The target was a CheW-like domain-containing protein from Gammaproteobacteria, and the binder was an antibody Fv. The site consisted mostly of loops, with helical residues alongside.

Target sequence: MIEQNFIQKTALDVSLITLVDRTLALPSSAIVEVIHVIVPQVVGKMPRWFLGFLPWQGLRIPFVSFEGICGAGFKINNTSNILILKTITPTLQCKFIALLIQDVPMVCPITEDMVIDVVGDLSKYELENIKINEFVAKIPDIPSVEKLLVQTGVLV

Starting Fv: VH: QVHLQQSGAELLRPGTSVKMSCKASGYTFTNYYIGWTKQRPGHGLEWIGDIDPKFGFVNYNEKFKGKATLTADKSSSTAYMQFSSLTSEDSAIYYCAREPMDIETRGVMDYWGQGTSVTVSS VL: DIILTQDELSNPVTSGESVSISCRSSKSLDDIPFKNQLNWFLQRPGQSPQLLIYLISNRFSGVSDRFSGSGSGTDFTLEISRVKAEDVGVYYCQQDLGGLVTFGGGTKLEIK

This is the structural model for those sequences.
Amino acid sequence: MIEQNFIQKTALDVSLITLVDRTLALPSSAIVEVIHVIVPQVVGKMPRWFLGFLPWQGLRIPFVSFEGICGAGFKINNTSNILILKTITPTLQCKFIALLIQDVPMVCPITEDMVIDVVGDLSKYELENIKINEFVAKIPDIPSVEKLLVQTGVLV
Amino acid sequence: QVHLQQSGAELLRPGTSVKMSCKASGYTFTNYYIGWTKQRPGHGLEWIGDIDPKFGFVNYNEKFKGKATLTADKSSSTAYMQFSSLTSEDSAIYYCAREPMDIETRGVMDYWGQGTSVTVSS
Amino acid sequence: DIILTQDELSNPVTSGESVSISCRSSKSLDDIPFKNQLNWFLQRPGQSPQLLIYLISNRFSGVSDRFSGSGSGTDFTLEISRVKAEDVGVYYCQQDLGGLVTFGGGTKLEIK
Repeated sequence: MIEQNFIQKTALDVSLITLVDRTLALPSSAIVEVIHVIVPQVVGKMPRWFLGFLPWQGLRIPFVSFEGICGAGFKINNTSNILILKTITPTLQCKFIALLIQDVPMVCPITEDMVIDVVGDLSKYELENIKINEFVAKIPDIPSVEKLLVQTGVLV
Repeated sequence: QVHLQQSGAELLRPGTSVKMSCKASGYTFTNYYIGWTKQRPGHGLEWIGDIDPKFGFVNYNEKFKGKATLTADKSSSTAYMQFSSLTSEDSAIYYCAREPMDIETRGVMDYWGQGTSVTVSS
Repeated sequence: DIILTQDELSNPVTSGESVSISCRSSKSLDDIPFKNQLNWFLQRPGQSPQLLIYLISNRFSGVSDRFSGSGSGTDFTLEISRVKAEDVGVYYCQQDLGGLVTFGGGTKLEIK
């Protein structure tokens, strides 16, 4: 039996996501689609950051503002986009969440040595402040956002 | 009758904090946001933020993030705003107002409190 | 942010006349995919603000039909017919971007 070992520098595609007051960093593989903003199905008596249910590919998926969940102001205009994400928590019946974003994501191929931890404030829905090239970004705590959406009754 | 009753006037020293209240009556407290607005003489009206009393989520004007803290107590139908690290720039009248949660009328401040006057001594 | 600009009235108004108060937005409100509000408030001397007009043209409960609102895009107007002494105060326009609320600088109405 002959074994060959390859030492490779593994590149990961990271998407940088522009919000009103911050940038998020997500694995590009978590992103299903980016579409132009559309009017969701609105339901009353919800927090401001819950924008409604988005009709997408025969599904009704929750549409939210991430910076709104973190307590910041957000804005919606005709240049806003919607980011469709895969959910992470395995027990969820709904497999997708929609985020309000302010620009088309920028894809950065990176290696682990290119990610620099930086000091900064974090909301309880954020895991880490990082720097990639010239960009400072936050790693969102997607499982914590999913838990919040279950608790408010908009994600099953 | 929708009514918002605000706490009384405050005279405070720089560097301290203040917590003011807004007690709601005449409607279901958890079905509406409570928004807060600052008015300084000569500066008009400036929105601070609002709170969802049912879930406790807050939406802040960036200018006041870290300065203002909004809370609500469902059991007493009372919303609160706390300001920290007071300066003379914080001397103002502060209003609470009720806001519908429906997207079609969201942000419409239909009923206002009487205002709380805050004076920060120099 | 959206900036709302209100002009000053050049002169005090004669009782019984009509007056128009303008509000100009730095960004078109027609280009916002959710219904964002353009609302009007009156603050009488020594009182808190009160809602007059919501969603550009709807009168709030109990507001006199002497008040009407109109406009689109970047330009909005509050019309006050047969001005009375009780109309004295500062008029503010206001909008909401879904999570960012701004007010105009206010327009003072005085009666001579």

Numbering ran sequentially along each chain rather than by an antibody scheme. Binder residues are marked heavy or light, and all others are the target's. Every structure and every effect on binding was computed, not measured.

In the starting complex, target Arg48 formed salt bridges with heavy Asp50, heavy Glu99 and light Asp96. Heavy CDR-H2 covered target Pro47, while the light chain followed the target loop from Gly73 to Asn78.

## Variant 1: light I32L+G99S

Light Ile32 in CDR-L1 grazed Ile76, and light Gly99 in CDR-L3 brushed Arg48, Gly73 and Phe74. With I32L+G99S applied, predicted binding was enhanced, and this variant became the running best.

Light Leu32 remained peripheral, but light Ser99 packed against Gly73 and Phe74 and hydrogen-bonded to the Phe74 backbone. Elsewhere, light Asp31 gained a hydrogen bond to Asn78, and heavy Tyr60 lost one to Gly71. The serine plausibly secured the target loop, although neither substitution was tested alone.

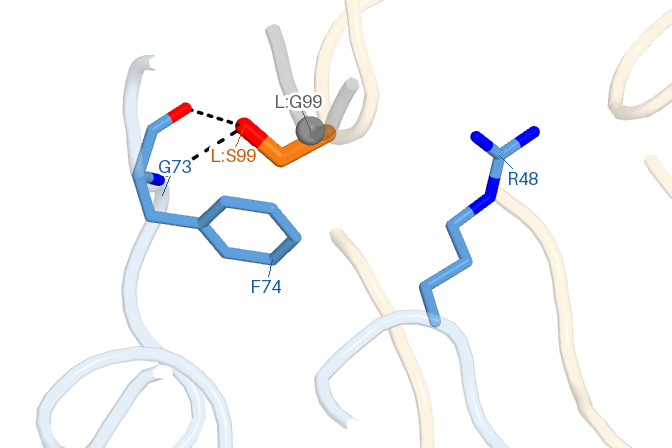
Light G99S is shown with the old side chain gray, the new one orange, and target Arg48, Gly73 and Phe74 blue. Each close-up shows one of several predicted models, with close polar atoms joined by dashes; the text counts only contacts that most of the models share.

## Variant 2: heavy F55L

Heavy Phe55 in CDR-H2 rested on Pro47 and Thr152. The F55L variant showed greatly reduced predicted binding.

The complex could not be modelled reliably. Leucine kept the hydrophobicity but lacked the flat aromatic face, which probably mattered for lying against the proline ring.

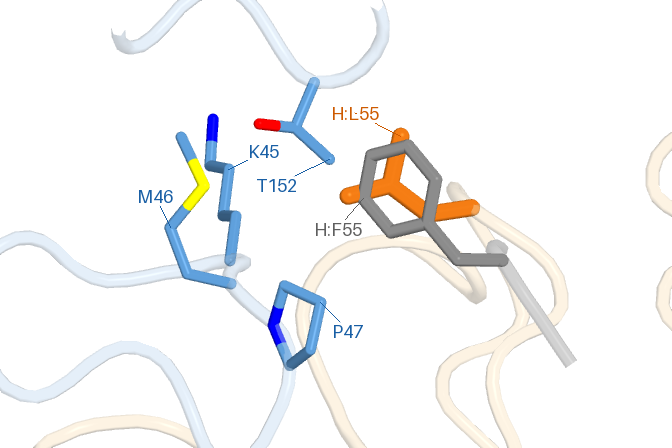
Heavy F55L is shown with target Lys45, Met46, Pro47 and Thr152.

## Variant 3: light G98R

Light Gly98 in CDR-L3 hydrogen-bonded through its backbone to Arg48. As a variant of the running best, G98R was predicted to be a much weaker binder.

Light Arg98 kept that bond, added one to the Phe50 backbone and lay against Phe74 and Ile76, so the contacts did not explain the loss. Placing a bulky cation near Arg48 may have cost more than they returned.

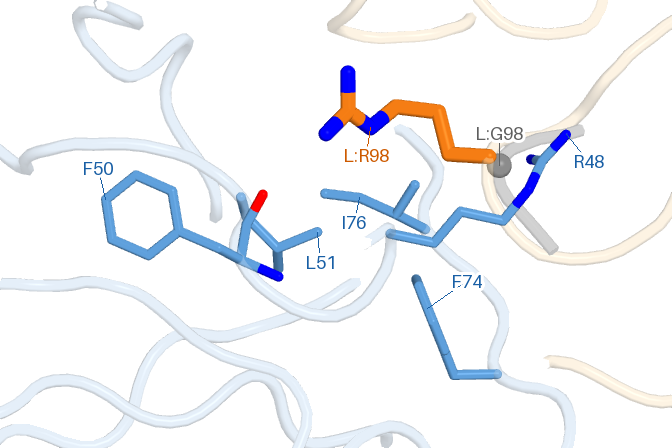
Light G98R is shown with target Arg48, Phe50, Phe74 and Ile76.

## Variant 4: heavy D50E

Heavy Asp50 in CDR-H2 sat against Arg48 in a salt bridge. When binding was computed for D50E, the result was a large loss relative to the running best.

No dependable binding geometry emerged. Since the charge was conserved, glutamate's extra methylene probably misplaced the carboxylate or crowded its surroundings.

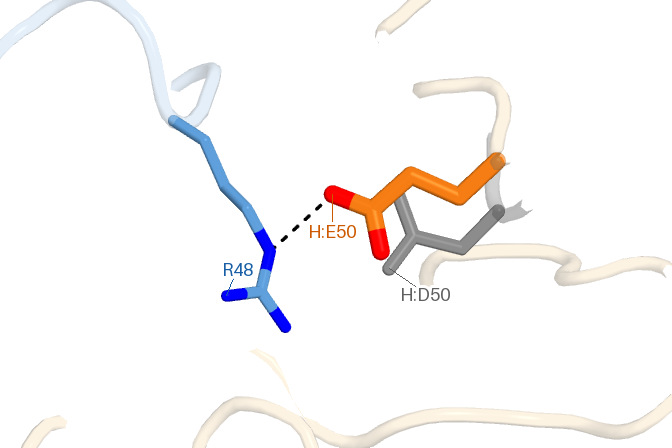
Heavy D50E is shown with target Arg48.

## Variant 5: heavy R106V+G107D

In CDR-H3, heavy Arg106 packed against Arg48, which heavy Gly107 only grazed. With R106V+G107D applied, predicted binding was sharply reduced.

Heavy Val106 made no lasting contact, and heavy Asp107 scarcely reached Arg48 despite its complementary charge. Lost packing or lost glycine flexibility could have been responsible, but the pair did not separate them.

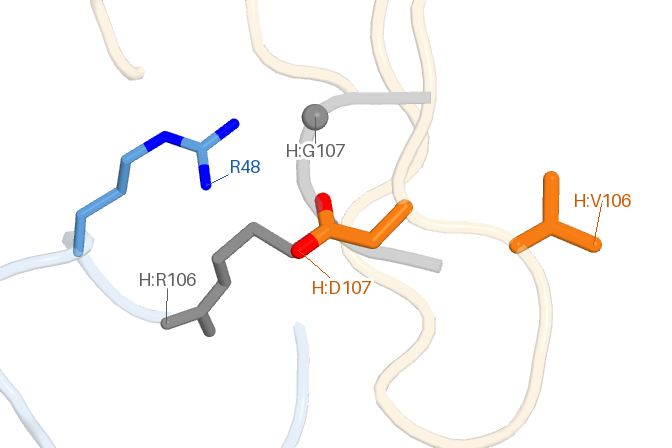
Heavy R106V+G107D is shown with target Arg48, the old binder laid onto the new pose.

## Variant 6: heavy M101V

Heavy Met101 in CDR-H3 lay against Lys45. The M101V variant showed far weaker binding in the prediction.

Its placement on the target was uncertain. A long, flexible methionine can follow the hydrocarbon part of a lysine, whereas short, branched valine likely could not.

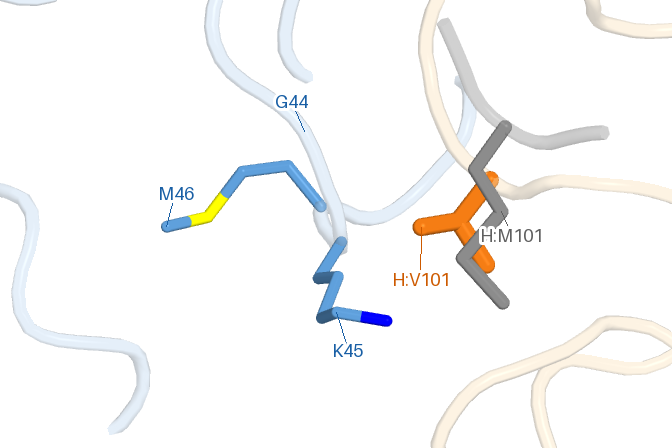
Heavy M101V is shown with target Gly44, Lys45 and Met46.

## Variant 7: light L97Q

Light Leu97 in CDR-L3 had touched Lys75 at the start but made no consistent contact in the running best. L97Q was predicted to be about as effective a binder and was not carried forward.

Light Gln97 merely brushed Ile76. Apparently neither neutral side chain contributed much here.

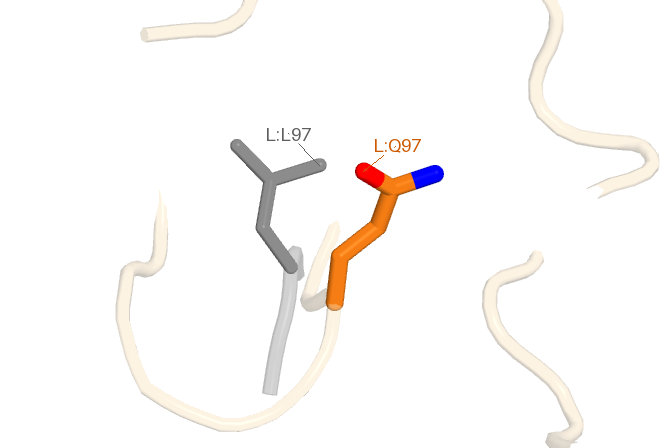
Light L97Q is shown with no target residue close enough to be drawn.

## Variant 8: heavy F57L+R106H

Heavy Phe57 in CDR-H2 nestled against Pro47, Trp49 and Leu148, while heavy Arg106 met Arg48. Binding was computed for F57L+R106H, and the result was a steep loss against the running best.

The Fv adopted a different pose, with heavy Leu57 on Val20 and Phe74 and heavy His106 grazing Ile76. One or both original residues probably helped to hold the earlier orientation.

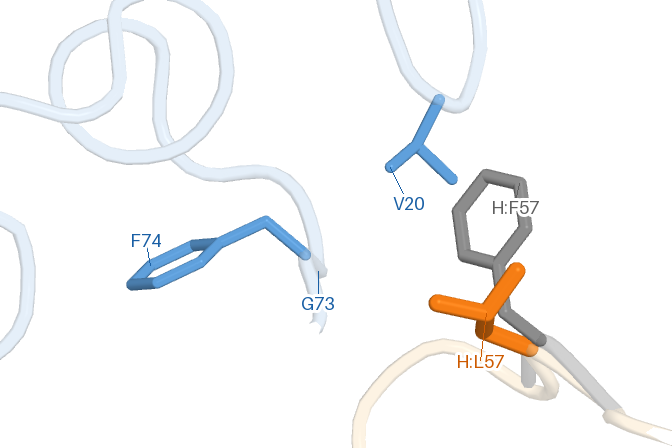
Heavy F57L is shown with target Val20, Gly73 and Phe74, the old binder laid onto the new pose.

## Variant 9: light F34N+G98S

Light Phe34 in CDR-L1 contacted Pro40 and Ile76, and the backbone of light Gly98 bonded to Arg48. With F34N+G98S applied, expected binding was greatly reduced.

The model was too uncertain to assign new contacts. Polar asparagine may have suited the hydrophobic patch poorly, or serine may have disturbed the glycine's backbone geometry.

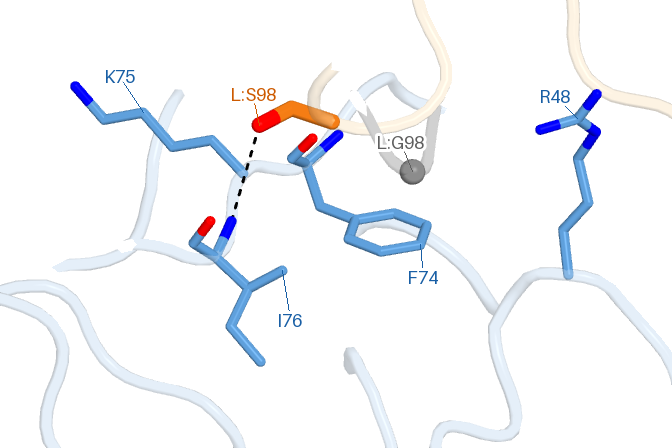
Light G98S is shown with target Arg48, Phe74, Lys75 and Ile76.

## Variant 10: heavy R106V + light P33A

Heavy Arg106 leaned on Arg48, and light Pro33 in CDR-L1 on Ile76 and Asn77. The R106V+P33A variant showed much poorer predicted binding.

No reliable pose was found. Both substitutions shrank contacting side chains, which suggested lost packing. Heavy R106V had also featured in an earlier loss, but was never isolated.

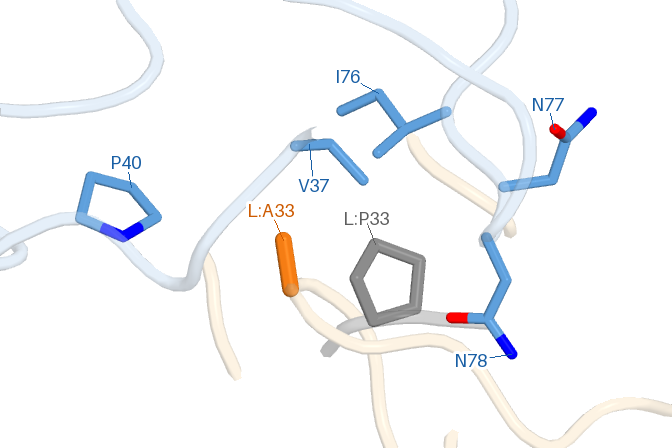
Light P33A is shown with target Val37, Pro40, Ile76 and Asn77, the variant laid onto the earlier design's pose.

## Variant 11: light P33L

Light Pro33, resting on Ile76 and Asn77, was next replaced by leucine alone. As a variant of the running best, P33L was predicted to be a stronger binder, and it was carried forward with light I32L+G99S.

Light Leu33 packed against Val37, Val39 and Ile76 and made a backbone-to-backbone hydrogen bond with Ile76. Leucine offered greater hydrophobic reach and the amide hydrogen that proline lacks, and both likely helped. Elsewhere, heavy Tyr33, Asp102 and Ile103 gained packing on target Pro47, Val42 and Leu51, respectively. Light Asp31 lost a hydrogen bond to Asn78, and light Phe34 its packing on Ile76.

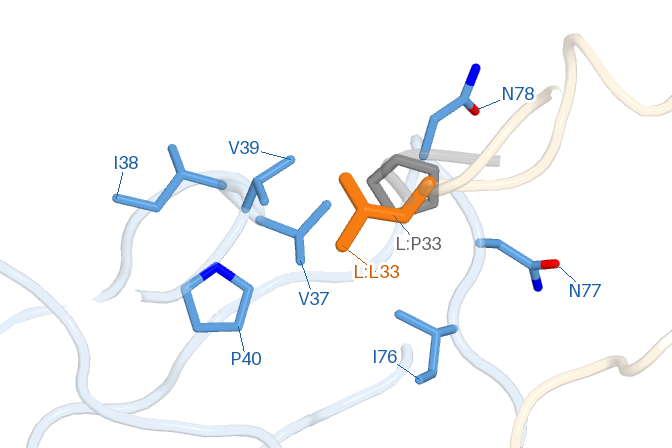
Light P33L is shown with target Val37, Val39, Ile76 and Asn77.

## Variant 12: heavy F55Y

Heavy Phe55 now touched Met46, Pro47 and Thr152. For F55Y, computed binding came out roughly level with the running best, which stayed in place.

Heavy Tyr55 retained the packing on Pro47 and Thr152 and hydrogen-bonded to the Thr152 backbone, while light Lys27 came near the like-charged Lys75. Set beside heavy F55L, this suggested that the ring mattered and the hydroxyl brought little net benefit.

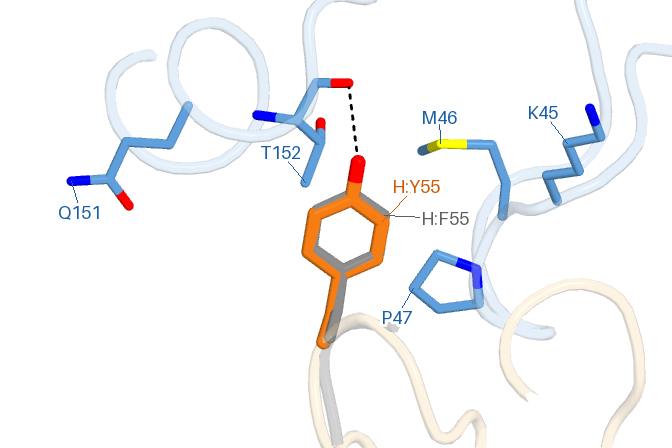
Heavy F55Y is shown with target Met46, Pro47, Gln151 and Thr152.

## Variant 13: heavy K54E

Heavy Lys54 in CDR-H2 made only glancing contact with Lys45. With K54E applied, predicted binding fell steeply.

Heavy Glu54 found no stable partner, even in the oppositely charged Lys45, and heavy Phe55 lost its packing on Met46. These small changes did not readily explain so large a loss.

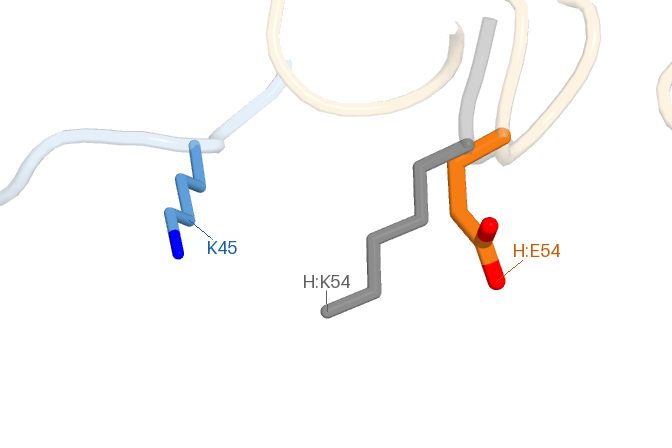
Heavy K54E is shown with target Lys45.

## Variant 14: heavy F57Y+M101V

Heavy Phe57 contacted Pro47, Trp49 and Leu148, and heavy Met101 lay along Gly44 and Lys45. The F57Y+M101V variant showed severely reduced predicted binding.

The Fv could not be placed with confidence. Heavy M101V had been damaging alone and might have accounted for this, leaving the tyrosine's effect unknown.

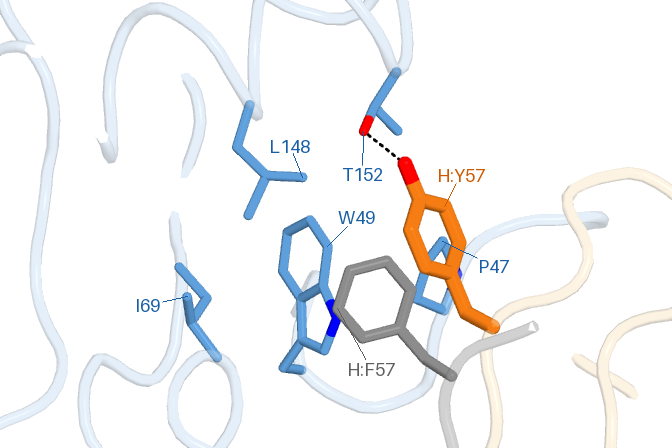
Heavy F57Y is shown with target Pro47, Trp49, Ile69 and Leu148.

## Variant 15: light L97D

Light Leu97 now skimmed Phe74, Lys75 and Ile76. As a variant of the running best, L97D was predicted to be a stronger binder, and it was kept.

Light Asp97 formed a salt bridge with Lys75, while heavy Asp102 lost its packing on Val42. Because neutral glutamine had changed little in an earlier background, the negative charge was the likely source of the gain.

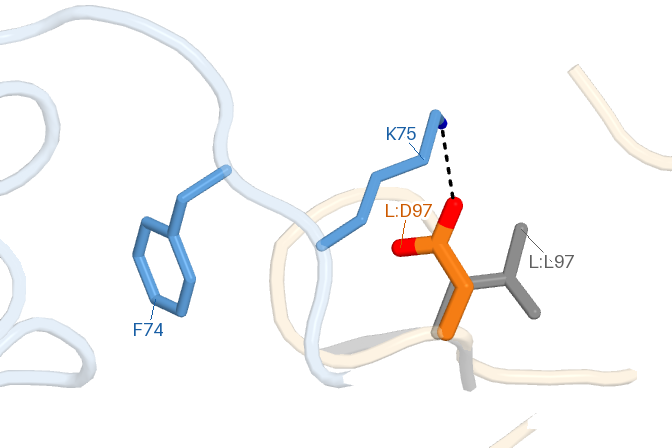
Light L97D is shown with target Phe74 and Lys75.

## What the target wanted

The overall best was variant 15, carrying light I32L+P33L+L97D+G99S and an unchanged heavy chain. It was predicted to bind far better than the start, with a confidently modelled interface.

Final Fv: VH: QVHLQQSGAELLRPGTSVKMSCKASGYTFTNYYIGWTKQRPGHGLEWIGDIDPKFGFVNYNEKFKGKATLTADKSSSTAYMQFSSLTSEDSAIYYCAREPMDIETRGVMDYWGQGTSVTVSS VL: DIILTQDELSNPVTSGESVSISCRSSKSLDDLLFKNQLNWFLQRPGQSPQLLIYLISNRFSGVSDRFSGSGSGTDFTLEISRVKAEDVGVYYCQQDDGSLVTFGGGTKLEIK

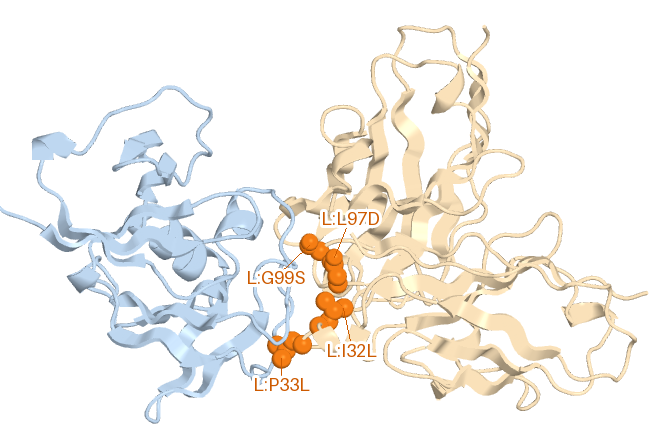
The final complex is shown with the target pale blue, the binder pale orange and the side chains that differ from the start as orange spheres.

The predictions favored keeping the acidic cradle of heavy Asp50, heavy Glu99 and light Asp96 around Arg48, together with light Gly98 and probably heavy Arg106. They also favored an aromatic ring at heavy 55 over Pro47, methionine at heavy 101 along Lys45 and, less certainly, heavy Phe57 against Trp49 and Leu148 and light Phe34 against Val39 and Ile76.

The predicted gains came from matching the light chain to the Gly73 to Asn78 loop. That meant a hydrophobic side chain with a free backbone amide at light 33, an acid at light 97 facing Lys75, and possibly a small hydrogen-bonding residue at light 99.

The predictions argued against lengthening heavy Asp50, removing the ring at heavy 55, shortening heavy Met101 to valine, reversing the charge of heavy Lys54, or putting arginine at light 98 beside Arg48.